# Substitutions in a minibinder against a cyclic nucleotide-binding domain protein

The target is a cyclic nucleotide-binding domain-containing protein from Spirochaetota, possibly a single domain of it.

Target sequence: MEISEFLKNVSLFSNLNDRNLRRLGRACTARSFAAGDHVVRQGDEGLGLFIITSGKVKVVKTTNDGREIEIATHVPGEFIGEFAVLDGAKRTANVIAVEDTECLVLVSWDFTSVMKTHPEIALDILPVVVKRFRETNEKLISLTN

The site is a largely helical surface of nonpolar side chains bordered by charged ones. A 78-residue minibinder, the first baseline, meets it mainly through helices 1 and 3.

Starting binder: SEERERLANAIAFLYRFARDEIKAWAERLLKEGKDPITIYFSPEADRILDRYEATDDPAERARLAFELVDEAVRFDDQ

All structures and binding outcomes here are computed, not measured.

## Round 1: E3A, I39V, F75W

Binder Glu3, in helix 1, forms a salt bridge with target Arg132. Loop residue Ile39 touches target Leu126 and Val130, and Phe75, in helix 3, touches target Val130 and Arg134.

Predicted binding trails that of the baseline. None of the new residues keeps a steady contact, which probably outweighs new binder salt bridges to target Arg134.

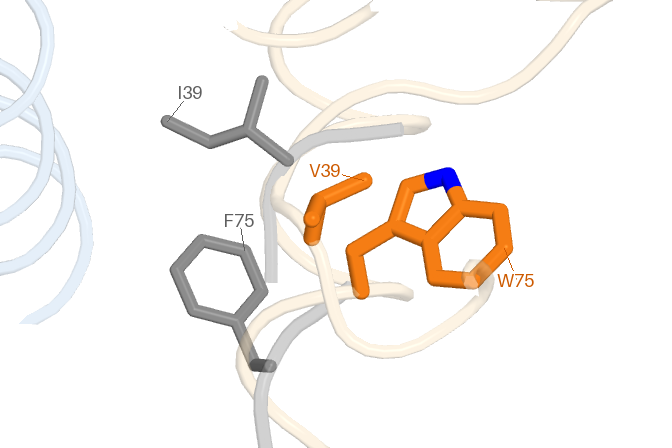
F75W and I39V, old binder overlaid on the new pose, with old side chains gray, new ones orange and no target residue (otherwise blue) close enough to draw. Here and below, any dashes link polar atoms that lie close in one sampled model; the description keeps to bonds found in a majority of the models.

## Round 2: V73E, F75W, D76L

In binder helix 3, Val73 touches target Val130, Phe75 touches target Val130 and Arg134, and Asp76 has a backbone hydrogen bond to that arginine.

All told, the variant is predicted to bind more strongly and becomes the baseline. The pose shifts: Glu73 keeps target Val130 and pairs with Arg134, Trp75 reaches target Leu123, and Leu76 covers target Leu126 and Pro127. Charge pairing and nonpolar burial may both help. F75W also appears in the weaker round 1 variant, so it guarantees no gain.

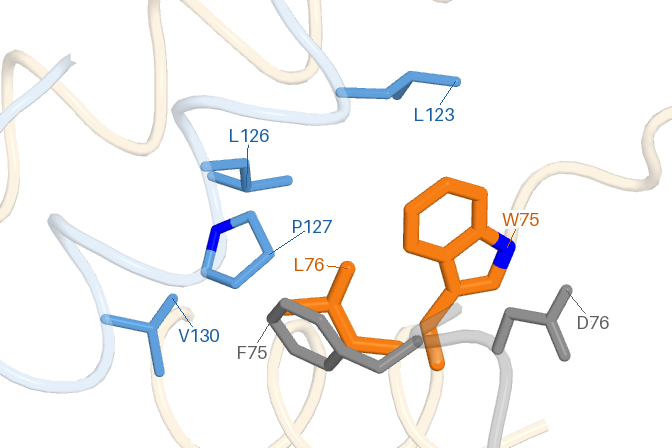
F75W and D76L, old binder overlaid on the new pose, with target Leu123, Leu126, Pro127 and Val130.

## Round 3: W25R, I39V, W75R

Binder Trp25 and Ile39 now lack steady contacts, while Trp75 rests on target Leu123.

With these substitutions, the modelled binder holds the target far less firmly. Arg25 reaches target Leu123, but Arg75 and Val39 have no stable partner. Arginine may be a poor replacement for an aromatic ring beside this leucine.

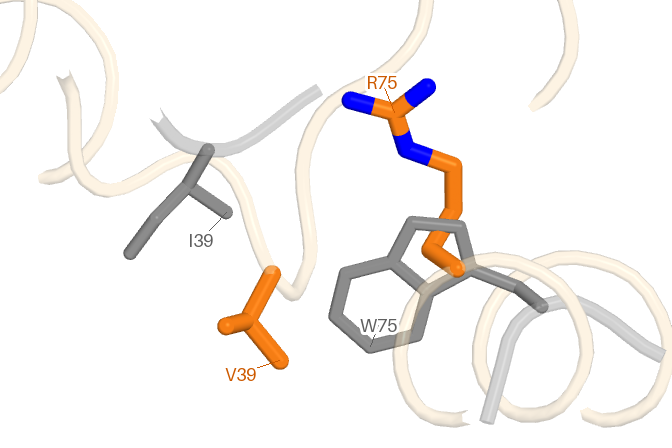
W75R and I39V, old binder overlaid on the new pose, with no target residue close enough to draw.

## Round 4: E3D, R4M, A8E

Binder Glu3 hydrogen-bonds to target Thr136, Arg4 lies against target Phe133, Thr136 and Asn137, and Ala8 grazes that phenylalanine.

Predicted binding falls far behind the baseline. Asp3 loses contact, although Met4 adds target Leu140 and Glu8 meets target Phe133. Aspartate may be too short, and a carboxylate beside an aromatic ring may be costly.

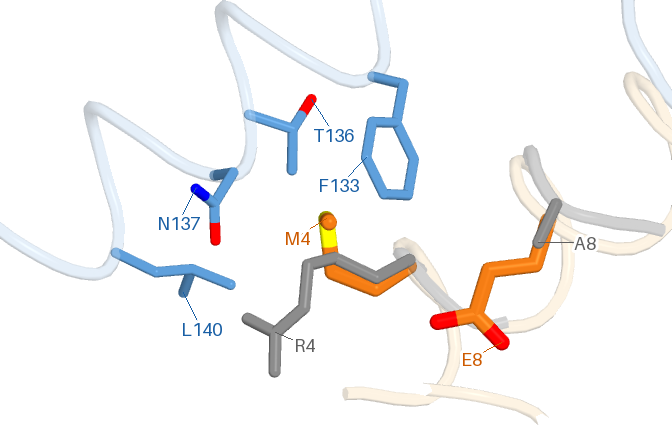
R4M and A8E with target Phe133, Thr136, Asn137 and Leu140.

## Round 5: L7Y, F66Q

Binder Leu7 sits among target Phe83, Val129, Arg132 and Phe133. Binder Phe66, in helix 3, touches target Phe133 and Asn137.

Overall, the variant is predicted to bind far more weakly. Tyr7 loses target Val129, and Gln66 hydrogen-bonds to target Asn137 but leaves Phe133. The polar bond probably cannot repay the lost packing.

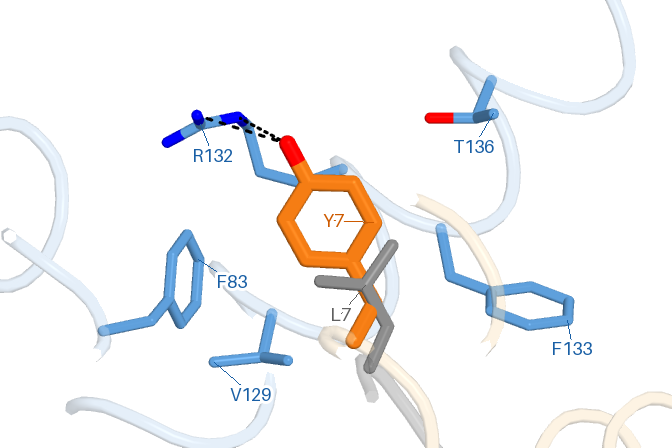
L7Y with target Phe83, Val129, Arg132 and Phe133.

## Round 6: I11L, L14F

Midway along binder helix 1, Ile11 touches target Leu126, Val129 and Val130, and Leu14 touches target Ala122, Ile125 and Leu126.

With this pair, the computed hold is much weaker. Leu11 keeps only target Val129. Phe14 adds target Leu86, Met115 and Val129, but binder Arg6 loses its salt bridge to target Asp87. The larger ring may unseat the helix.

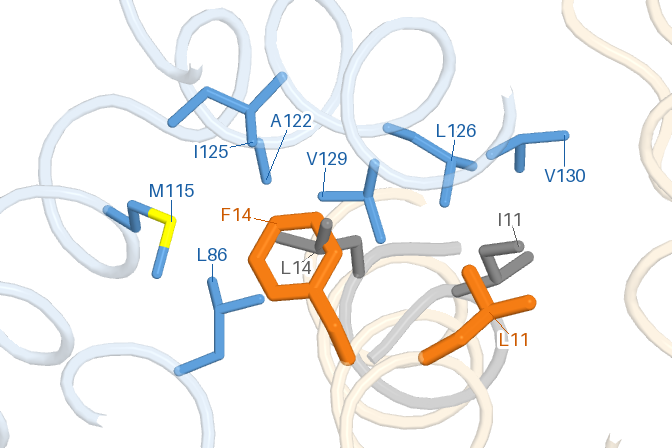
L14F and I11L with target Leu86, Met115, Leu126 and Val129.

## Round 7: L7M, F17Y, D70S

Binder Leu7 sits by target Phe83 and Phe133, Phe17 covers target Thr112, Met115 and Lys116, and Asp70 pairs with target Arg134.

Predicted binding trails the baseline badly. No reliable pose emerges, so contacts cannot explain the drop, though serine necessarily gives up the charge pair.

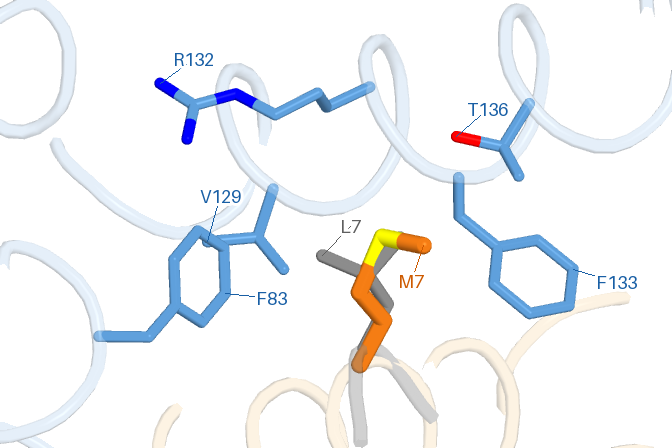
L7M with target Phe83, Val129, Arg132 and Phe133.

## Round 8: L7Y, A72S

Binder Leu7 occupies the same aromatic patch, while Ala72, in helix 3, brushes target Val130.

All told, the variant is expected to bind far more weakly, and its placement is uncertain. Tyr7 is shared with round 5, which suggests that its bulk or hydroxyl fits poorly.

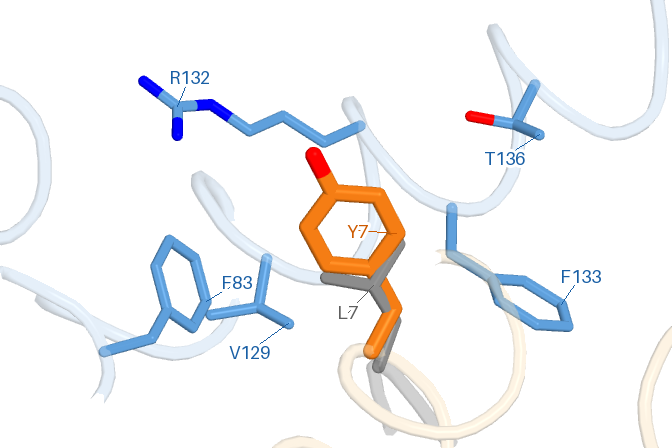
L7Y with target Phe83, Val129, Phe133 and Thr136.

## Round 9: L14I, Y15F, F66Y

Binder Leu14 contacts target Ala122, Ile125 and Leu126, Tyr15 grazes target Leu126, and Phe66 meets target Phe133 and Asn137.

With these substitutions, the predicted hold is far looser. Each is chemically conservative, and without a dependable pose the cause remains open.

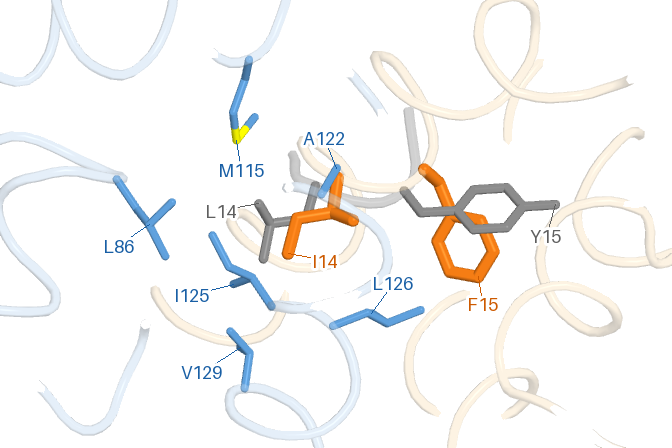
L14I and Y15F with target Ala122, Ile125 and Leu126.

## Round 10: I11V, A72L

Binder Ile11 lies on target Leu126, Val129 and Val130, and binder Ala72 only skims the last of these.

Predicted binding surpasses that of the baseline, and both substitutions carry forward. Val11 keeps the same partners, and Leu72 grazes target Leu126. Binder Ala8 gains target Phe133, and binder Leu14 gains target Val129. Valine, smaller but still beta-branched, may let helix 1 settle closer.

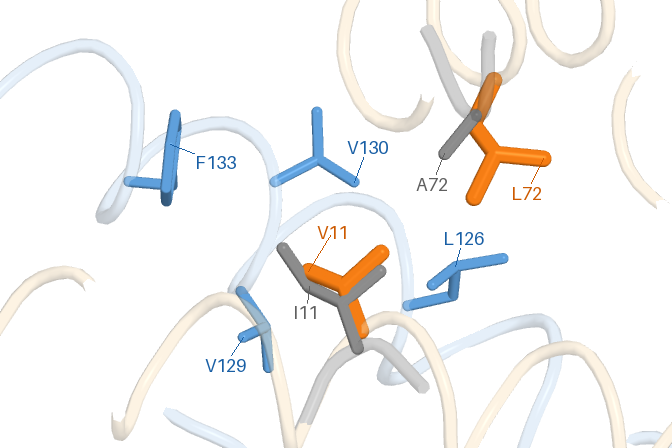
I11V and A72L with target Leu126, Val129, Val130 and Phe133.

## Round 11: L7R, E73Q

Binder Leu7 touches target Phe83, Arg132 and Phe133, while Glu73 touches target Val130 and pairs with Arg134.

Overall, the modelled variant binds far more weakly. Arg7 hydrogen-bonds to target Thr136 but leaves Arg132, and Gln73 keeps its neighbours without the salt bridge. Binder Arg6 also loses its bridge to target Asp87. Lost charge pairs and a positive charge near target Arg132 are plausible causes.

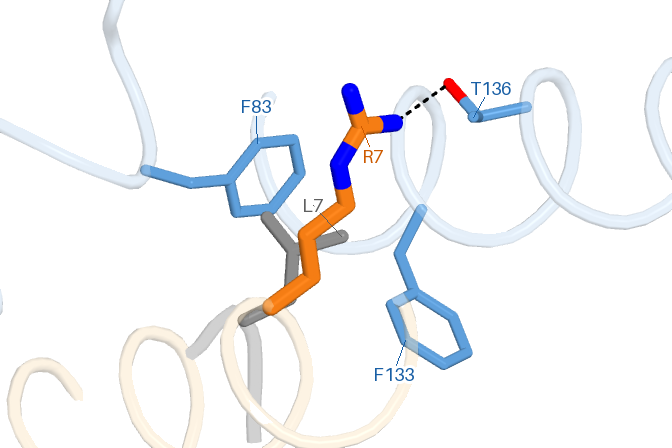
L7R, old binder overlaid on the new pose, with target Phe83, Phe133 and Thr136.

## Round 12: I22L, F66I

Binder Ile22, in helix 1, touches target Pro119 and Leu123, and Phe66 touches target Phe133 and Asn137.

With this pair, the binder is predicted to hold more firmly and becomes the baseline. The contacts are unchanged and do not explain the gain, though a subtly better fit is possible.

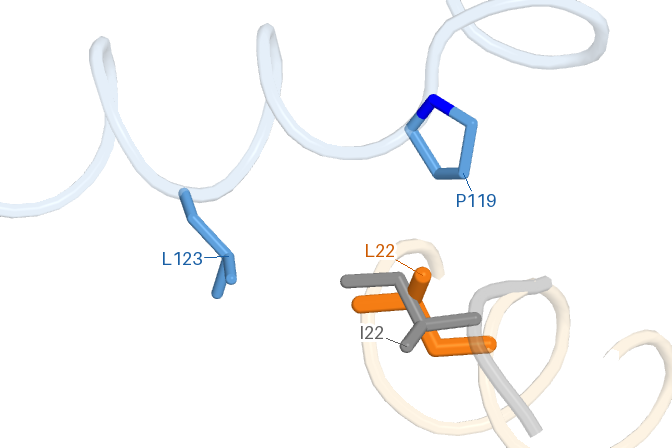
I22L with target Pro119 and Leu123.

## Round 13: E3K, F13E, A18E

Binder Glu3, Phe13 and Ala18 touch target Thr136, Met115 and Leu123, respectively.

Predicted binding falls far short of the baseline, with no trustworthy pose. Burying glutamates against methionine and leucine would be costly, a likely but unconfirmed cause.

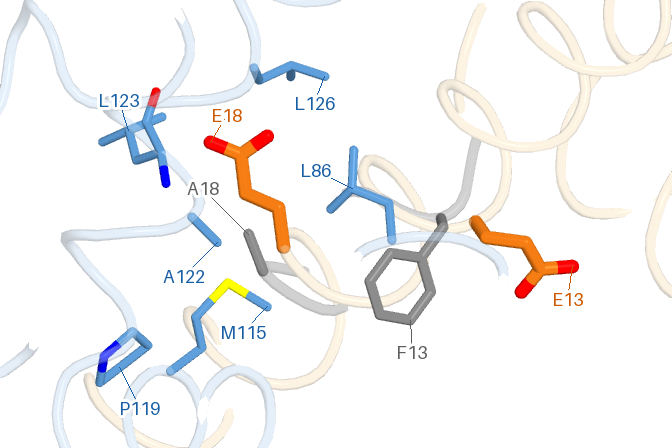
A18E and F13E with target Leu86, Met115, Ala122 and Leu123.

## Round 14: Y15A, I66L

Binder Tyr15 now rests on target Leu126, and Ile66 on target Phe133 and Asn137.

All told, the variant is predicted to bind more weakly. Ala15 scarcely reaches target Leu126, which binder Val11 also loses, and Leu66 leaves target Asn137. Thinner coverage of these residues may be responsible, despite gains elsewhere.

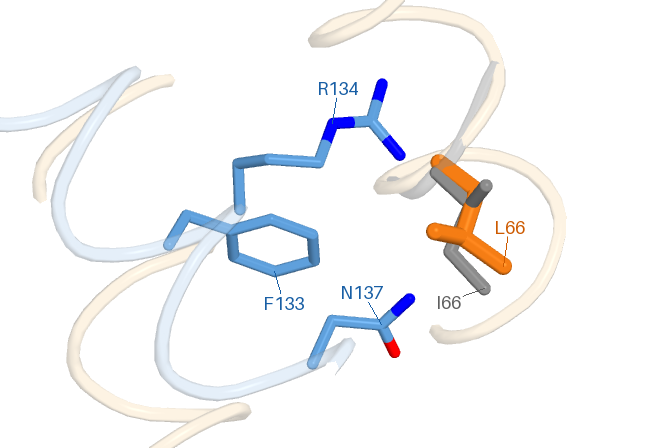
I66L with target Phe133, Arg134 and Asn137.

## Round 15: F17K, E21D, L22Q

Binder Phe17 covers target Thr112, Met115 and Lys116, Glu21 touches target Lys116 and Pro119, and Leu22 touches target Pro119 and Leu123.

With these substitutions, the modelled binder holds about as firmly, and the baseline stays. Lys17 keeps target Thr112 and Met115, Asp21 keeps its partners, and Gln22 only grazes target Pro119. This end of the interface may be exposed enough to accept polar groups.

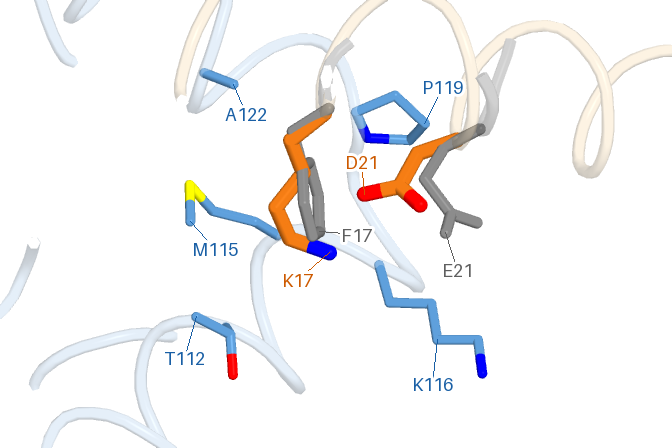
F17K and E21D with target Thr112, Met115, Lys116 and Pro119.

## Round 16: L14Y, Y15F, E73G

Binder Leu14 nestles among target Leu86, Ala122, Ile125, Leu126 and Val129. Binder Tyr15 touches target Leu126, and Glu73 engages target Val130 and Arg134.

Predicted binding lags far behind the baseline. No pose is reliable, so crowding by Tyr14 and removal of the charge pair are only candidate explanations.

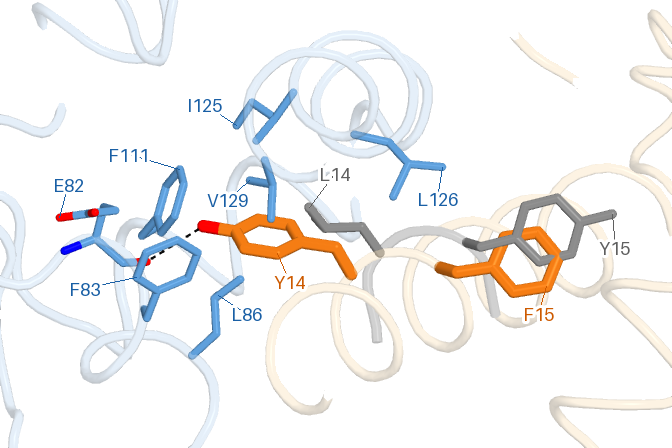
L14Y and Y15F with target Phe83, Leu86, Ile125, Leu126 and Val129.

## Round 17: R4Y, F13N

Binder Arg4 lies against target Phe133 and Leu140 and hydrogen-bonds to Asn137. Binder Phe13 touches target Met115.

Overall, the variant is expected to bind far more weakly. Tyr4 preserves the arginine's contacts, whereas Asn13 makes no steady contact. Lost nonpolar packing at position 13 would fit round 13 too, though neither round isolates it.

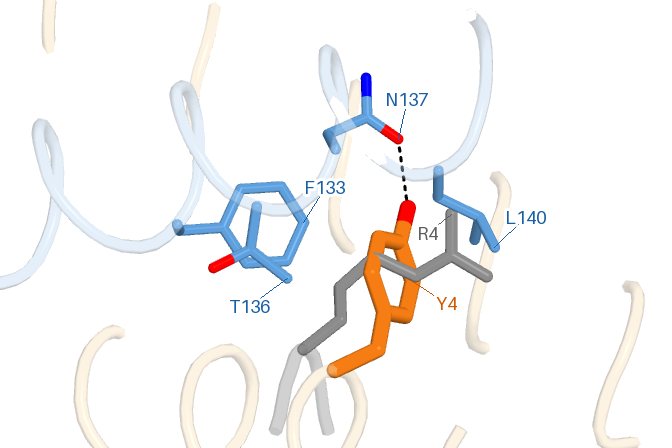
R4Y with target Phe133, Thr136, Asn137 and Leu140.

## Resulting design: I11V, I22L, F66I, A72L, V73E, F75W, D76L

The best design combines rounds 2, 10 and 12. It is predicted to bind far better than the start, with a confidently modelled interface.

Final binder: SEERERLANAVAFLYRFARDELKAWAERLLKEGKDPITIYFSPEADRILDRYEATDDPAERARLAIELVDELERWLDQ

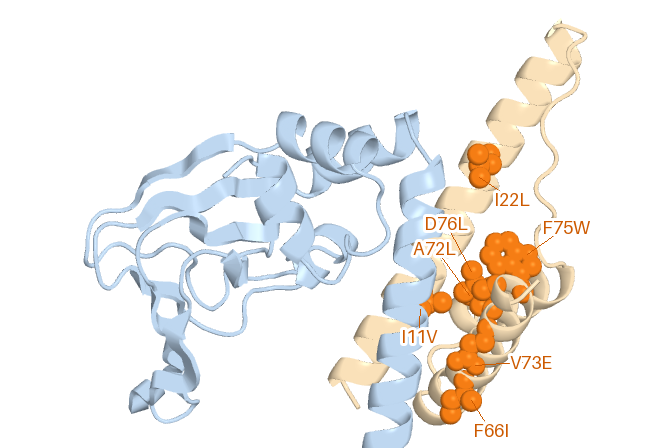
The final complex, target pale blue and binder pale orange, with side chains that differ from the start as orange spheres.

## What this target wants

The predictions favor compact aliphatic side chains along binder helix 1: Leu7 against target Phe83 and Phe133, and Val11 and Leu14 around target Leu126 and Val129. Binder Phe13 and Ala18 extend this nonpolar face over target Met115 and Leu123.

On binder helix 3, they favor Ile66 beside target Phe133 and Asn137, acidic residues at 70 and 73 facing target Arg134, and hydrophobic Trp75 and Leu76 over target Leu123 and Pro127. Binder positions 17, 21 and 22 appear more tolerant, accepting polar replacements together.

The predictions argue against replacing binder Leu7 or Leu14, even conservatively, making 13 or 18 polar, or removing the acids at 70 and 73. Extra contacts alone do not ensure stronger predicted binding. Because every round combines substitutions, these single-position preferences remain inferences.